An exposed β-strand edge poses a double problem for a binder: its backbone needs hydrogen-bond partners, while the greasy and charged side chains around it each need suitable neighbours. The target here is a single-stranded DNA-binding protein from a Saprospiraceae bacterium, and the binder is a 69-residue miniprotein. Every structure and binding effect described comes from computation, not experiment.

Target sequence: MKNLVNRVQLIGHLGKDAEAIDVGNGKRLAKVTLATNNTYYGKDGNKIENTDWHNLVAWGKTAELMTSLGTKGSKMAVSGKISTRHYEDKEGVKKYITEIIVDEFMMVGEKIQKPF

Starting binder: QSYLALLRAYLAAAGIPYQVQSLSHSEPIEGDEEVFEEAGRVFRETGDADAFILAFMRYRREAREREAQ

Co-folded model of the target and the binder:
């Protein structure tokens, strides 16, 4: 199977409307955040709820579709790869940003829509 | 989207309580029936509609990549 070295799949809810970003030369870029929730129990049996935020990035046709279909609060299943890049802030401090480069997505939900 | 209709029909027939509203890759491919059955087995084993969707996306991507070679 190809592309197994760097593959991630997530299901979550969009934190905002997907945003199209025009980077010139006809290239399309889209960005959005995806929230994934966990619930687990600690050593004492206490319920622990955790939300992780993921930066989704899409290019080209996928970006156009994600912008058209991705609205705040919508449930999305996504498949893509992890990409980590860095930059220096205005103080010269190296910063890292981890993004998911979206290859495929589906807008999904249960027949009886559940709250996030 | 004719493929979306096929997927929705499968979900209904298999008793999977899930709506699919749209797909980023909506064109039918060779092997779609096998993809439905493989992902459907994941649902039958887990009872989890999210697990079905993730399996479906994985198997369909793999089938699409094989067809494109």
């Amino acid at each position: 199977m190809k592309n197994l070295v760097n593959r991630v799949q997530l299901i979550g809810h969009l934190g905002k409307d997907a945003e199209a970003i025009d980077v010139g030369n006809g290239k399309r870029l889209a960005k959005v955040t995806l929230a994934t929730n966990n619930t687990y129990y600690g050593k004492d049996g206490n319920k622990i709820e955790n939300t992780d935020w993921h930066n989704l990035v899409a290019w080209g046709k996928t970006a156009e579709l994600m912008t058209s279909l991705g609205t705040k609060g919508s449930k999305m299943a996504v498949s893509g790869k992890i990409s980590t890049r860095h930059y220096e802030d205005k103080e010269g401090v190296k910063k890292y940003i981890t993004e998911i480069i979206v290859d495929e997505f589906m807008m999904v939900g249960e027949k009886i829509q559940k709250p996030f | 989207q004719s493929y979306l209709a096929l997927l929705r029909a499968y979900l209904a027939a298999a008793g999977i309580p899930y709506q699919v509203q749209s797909l980023s890759h909506s064109e039918p491919i060779e092997g779609d029936e096998e993809v439905f059955e493989e992902a459907g087995r994941v649902f039958r084993e887990t009872g989890d509609a999210d697990a079905f969707i993730l399996a479906f996306m994985r198997y369909r991507r793999e089938a699409r990549e094989r067809e494109a070679q």

The binder's strand and flanking loops pair with the target backbone at Phe105, Met107 and Gly109, while its third helix lies over target Ile11, Ala77 and Met106. All edits are in the binder, and each mutant is compared with the parent, the best design up to that point.

The first mutant is L7Y+E62N. Binder Leu7, in the first helix, grazes target Met106, and Glu62 has no steady partner. The pair is predicted to bind more weakly. Tyr7 packs against Met106 and Asn62 brushes target Arg7, while binder Tyr18 loses target Val108. These small changes offer no clear explanation.

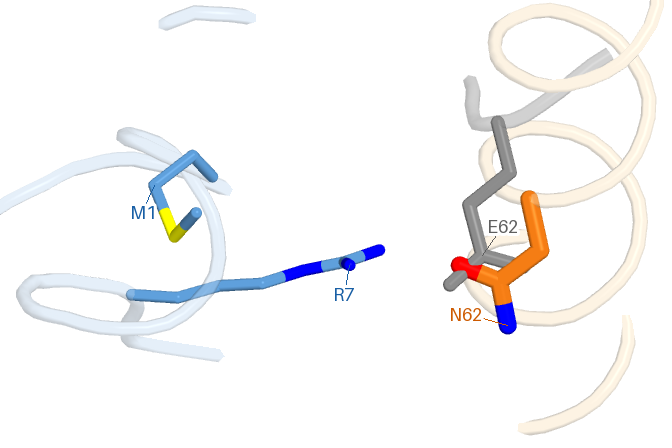
E62N near target Met1 and Arg7, with the old side chain gray, the new one orange and target residues blue. Only one of the repeated predictions is pictured each time, with dashes for its possible hydrogen bonds; the text goes by what most predictions agree on, which may be fewer bonds.

Y18E+S22F changes a loop tyrosine that hydrogen-bonds to target Lys75 and touches Val108 and Glu110, and a strand serine resting on target Leu69 and Met107. The modelled interaction gets much stronger, and this becomes the parent. Glu18 forms a salt bridge with Lys75 and a hydrogen bond to the target's Gly109 backbone. Phe22 keeps the strand pairing and extends its packing to target Leu65 and Phe105. Charge pairing and burial of a greasy patch could both contribute.

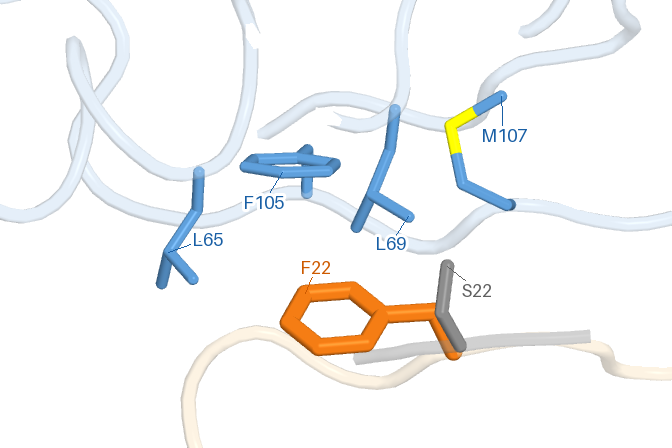
S22F among target Leu65, Leu69, Phe105 and Met107.

In Q21Y+L54K, the original glutamine pairs with target Met107, bonds to the Gly109 backbone and touches Lys111; the leucine, in the third helix, covers target Ile11 and bonds through its backbone to Gln9. This mutant falls far behind in the prediction. Tyr21 touches only target Val108, so strand pairing there is lost. Lys54 keeps the leucine's contacts, but a charge against Ile11 may be costly too.

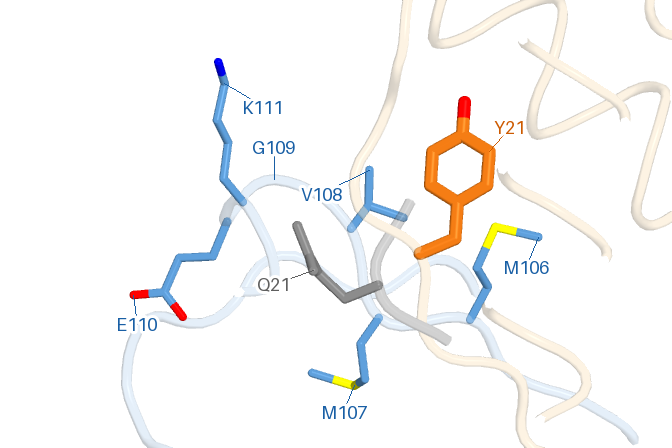
Q21Y beside the target stretch from Met106 to Lys111.

I53L+M57V alters the helix face, where Ile53 touches target Ile11, Met106 and Val108, and Met57 spans target Ala77, Val78 and Glu104 through Met106. It underperforms badly in silico. Leu53 retains its partners, but Val57 exchanges target Phe105 for Ser79, and binder Phe22 loses target Leu65 and Phe105. A short, branched side chain probably fills the methionine's space poorly.

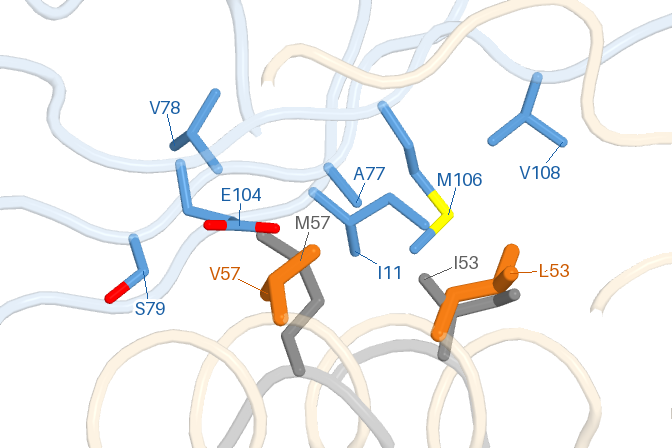
M57V and I53L with target Ile11, Ala77, Val78, Ser79, Glu104, Met106 and Val108.

E18Y+H25D replaces the glutamate paired with target Lys75 and a loop histidine lying against target Glu104. Predicted binding is much weaker. Tyr18 offers Lys75 a hydrogen bond in place of the salt bridge, and Asp25 brings negative charge close to Glu104. Lost attraction and added repulsion are both plausible causes.

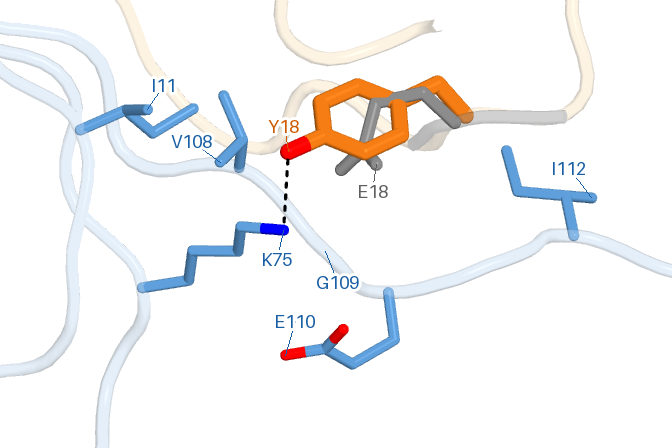
E18Y with target Lys75, Val108, Gly109 and Glu110.

E18K+M57L revisits the partner of target Lys75 and the methionine over target Ala77. The mutant comes out far behind in the prediction. Lys18 faces a like charge, and Leu57, as valine did, reaches target Ser79 but misses Phe105. Repulsion seems likely, though leucine may also fit less well than flexible methionine.

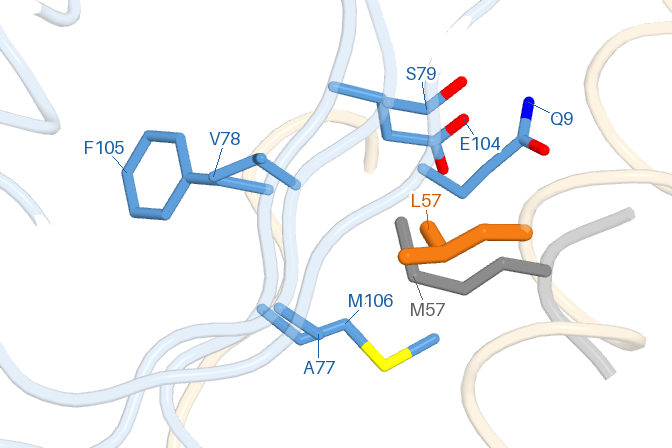
M57L with target Ala77, Val78, Ser79, Glu104, Phe105 and Met106.

L23Y+I53R changes a strand leucine and a helix isoleucine that both rest on target Met106. The modelled interaction weakens sharply, and the binder shifts position. Tyr23 gains a hydrogen bond to target Glu104, but Arg53 loses target Ile11 and sits near Lys75. A positive charge probably suits neither this greasy surface nor the neighbouring lysine.

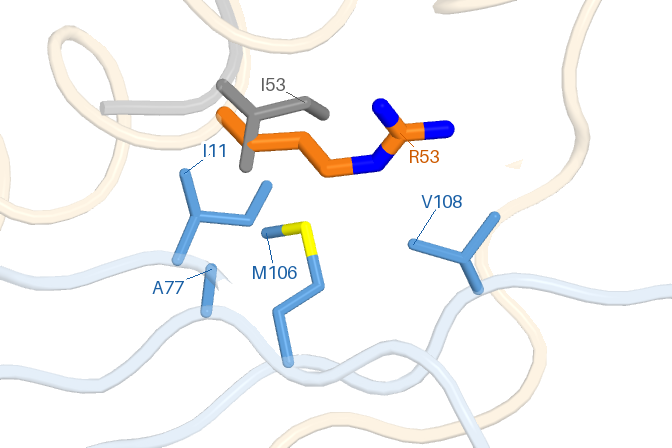
I53R with target Ile11, Ala77, Met106 and Val108.

E18D+L23K shortens the acid that reaches target Lys75 and puts a charge where leucine touches target Met106. It is predicted to bind far more weakly. No reliable binding arrangement emerges, so lost reach and lost hydrophobic cover remain guesses.

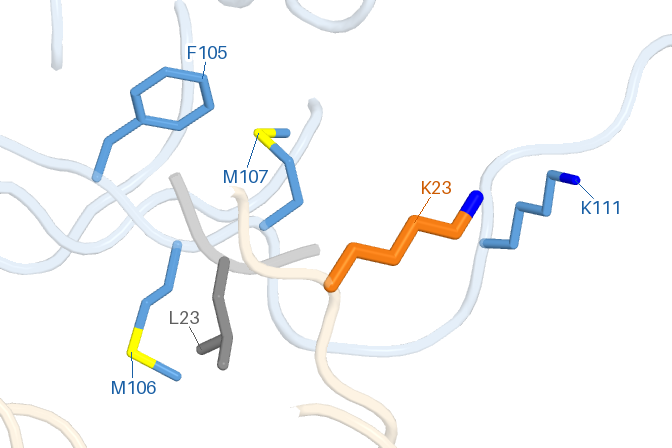
L23K laid onto the parent's pose, near target Phe105, Met106, Met107 and Lys111.

With F56M+E65F, the residues replaced are a helix phenylalanine on target Met106 and a glutamate that skims target Asn3. This pair underperforms in silico. Met56 still meets Met106, and Phe65 picks up target Lys2 and Leu4. However, binder Ile53 loses Met106 and Leu54 loses its bond to target Gln9, suggesting that the helix sits less snugly.

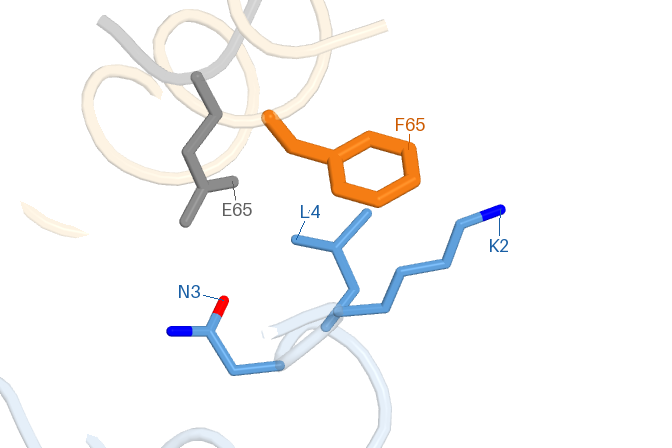
E65F beside target Lys2, Asn3 and Leu4.

V20H+L54F enlarges a loop valine on target Met106 and the leucine on target Ile11. The modelled interaction gets weaker. Phe54 adds packing with target Gln9, while His20 leaves Met106 and takes over the Gly109 backbone bond from binder Gln19. Binder Glu18 loses its salt bridge, so the rearranged loop may cost more than the added packing returns.

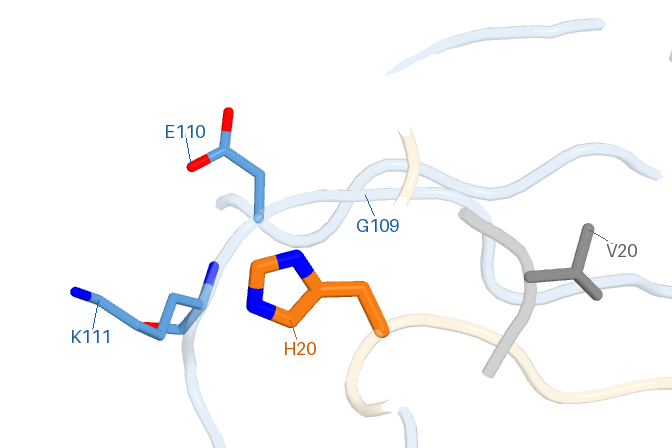
V20H near target Gly109, Glu110 and Lys111, with the old binder laid onto the new pose.

G31S+Y59F involves a loop glycine and a third-helix tyrosine, neither in steady contact with the target. The mutant comes out ahead in the prediction and becomes the parent. The new residues make no steady contact either, so the interface does not explain the gain; an effect on the binder's own fold is possible.

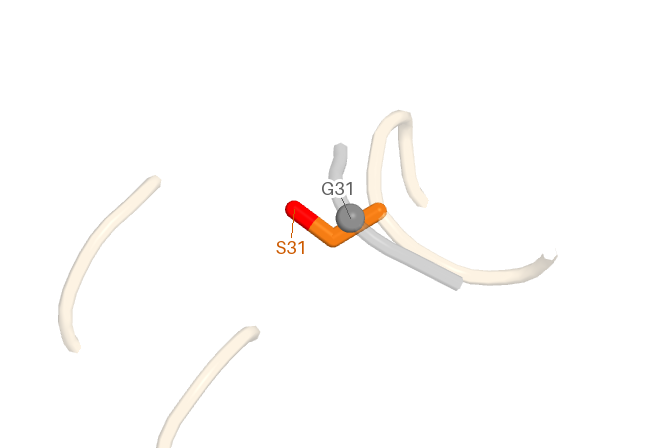
G31S, with no target residue close enough to be drawn.

Q21E+H25P edits the glutamine that touches target Met107, Gly109 and Lys111, and the histidine now only grazing target Asp103 and Glu104. Binding is predicted to be much weaker. Glu21 keeps the Met107 pairing but loses the Gly109 bond and Lys111, while Pro25 touches target Leu65. Proline may constrain the loop just beyond the paired strand.

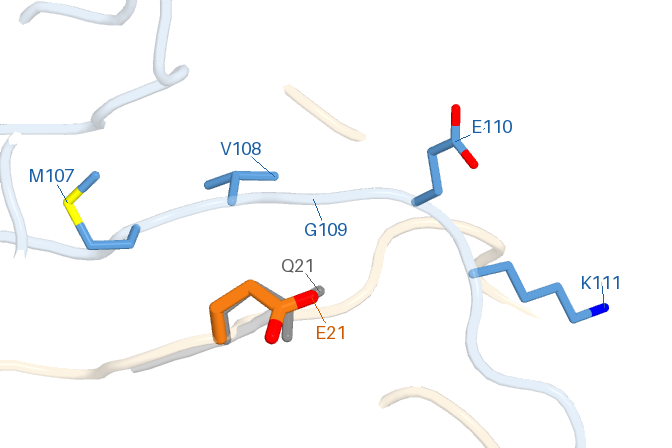
Q21E beside target Met107 through Lys111.

R8N+Q21E combines the same edit to that glutamine with one at a first-helix arginine that has no steady target contact. Predicted binding is essentially unchanged. Asn8 also stays clear, and Glu21 pairs with target Met107 and touches Gly109. Binder Glu18 and Glu21 both lack their former bonds to Gly109, which therefore seem dispensable. Unless Asn8 compensates, this points to proline as the previous mutant's main problem.

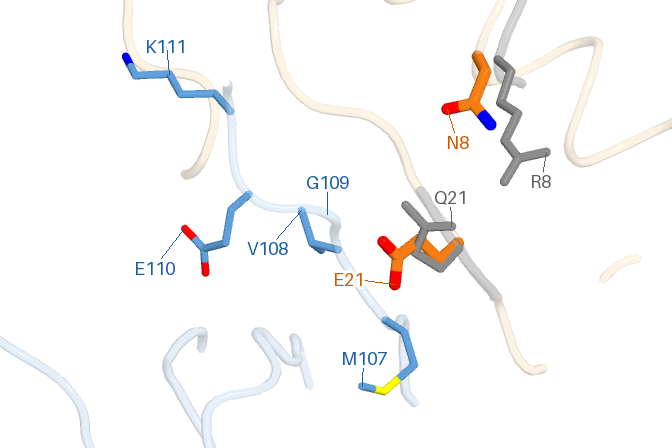
Q21E and R8N, with target Met107 through Lys111.

A9D+Q21E again replaces the glutamine on target Met107, together with a first-helix alanine that has no steady partner on the target. It underperforms in silico. Glu21 makes the same contacts as it did alongside Asn8, and Asp9 makes no steady ones. Contacts do not explain the difference, but aspartate favors helices less than alanine and may unsettle the fold.

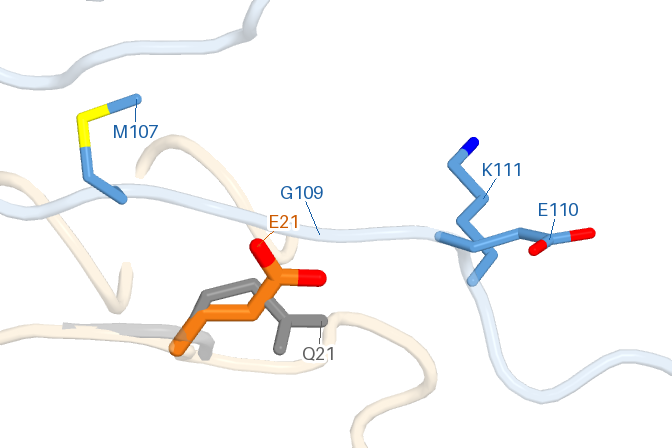
Q21E with target Met107, Gly109, Glu110 and Lys111.

Q19T+L54A changes a loop glutamine, backbone-bonded to target Gly109 and touching Glu110, and the leucine covering target Ile11. The mutant trails far behind in the prediction. Its placement on the target is too uncertain to assign contacts, though alanine would be expected to leave Ile11 less covered.

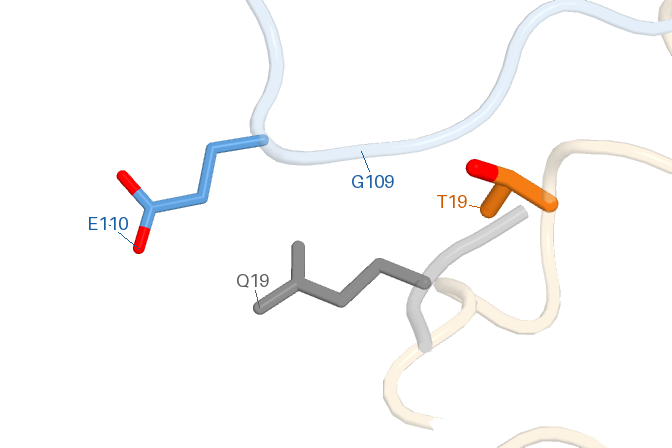
Q19T laid onto the parent's pose, beside target Gly109 and Glu110.

D50R+R58K replaces a helix aspartate that touches target Ile11 and forms a salt bridge with Lys75, and an arginine at the fringe of target Gln9. The modelled interaction becomes much weaker. Arg50 still touches Ile11 but loses the salt bridge, whereas Lys58 grazes Gln9 as before. The charge reversal is the likelier cause.

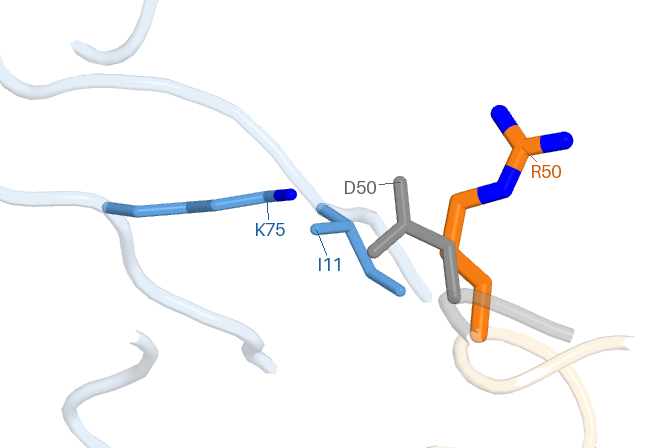
D50R with target Ile11 and Lys75.

The best design carries Y18E+S22F+G31S+Y59F and is predicted to bind far more tightly than the start, with a confidently modelled interface.

Final binder: QSYLALLRAYLAAAGIPEQVQFLSHSEPIESDEEVFEEAGRVFRETGDADAFILAFMRFRREAREREAQ

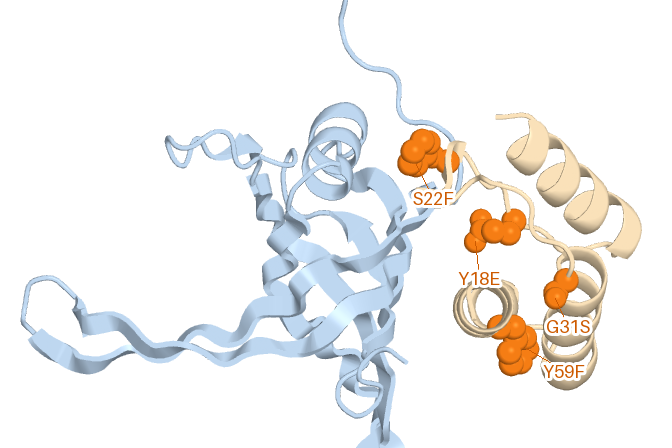
The final complex, with the target pale blue, the binder pale orange and side chains that differ from the start as orange spheres.

The predictions favor a binder whose residues 19, 21, 22 and 24 preserve backbone bonding along target Phe105, Met107 and Gly109. They favor an aromatic ring at binder position 22, over target Leu65, Leu69 and Phe105, and acids at binder positions 18 and 50, both facing target Lys75. The target surface around Ile11, Ala77, Met106 and Val108 appears to want well-fitted hydrophobic side chains, supplied by binder Val20, Leu23, Ile53, Leu54, Phe56 and Met57. Binder position 21 takes glutamine and can tolerate glutamate, and binder Arg64 pairs with target Glu104.

Since every mutant carries paired edits, the cautions are inferences. The predictions argue against positive charge near target Lys75 or on the greasy surface, aspartate or proline at binder position 25, bulky rings at binder positions 20 and 21, and branched replacements for binder Met57.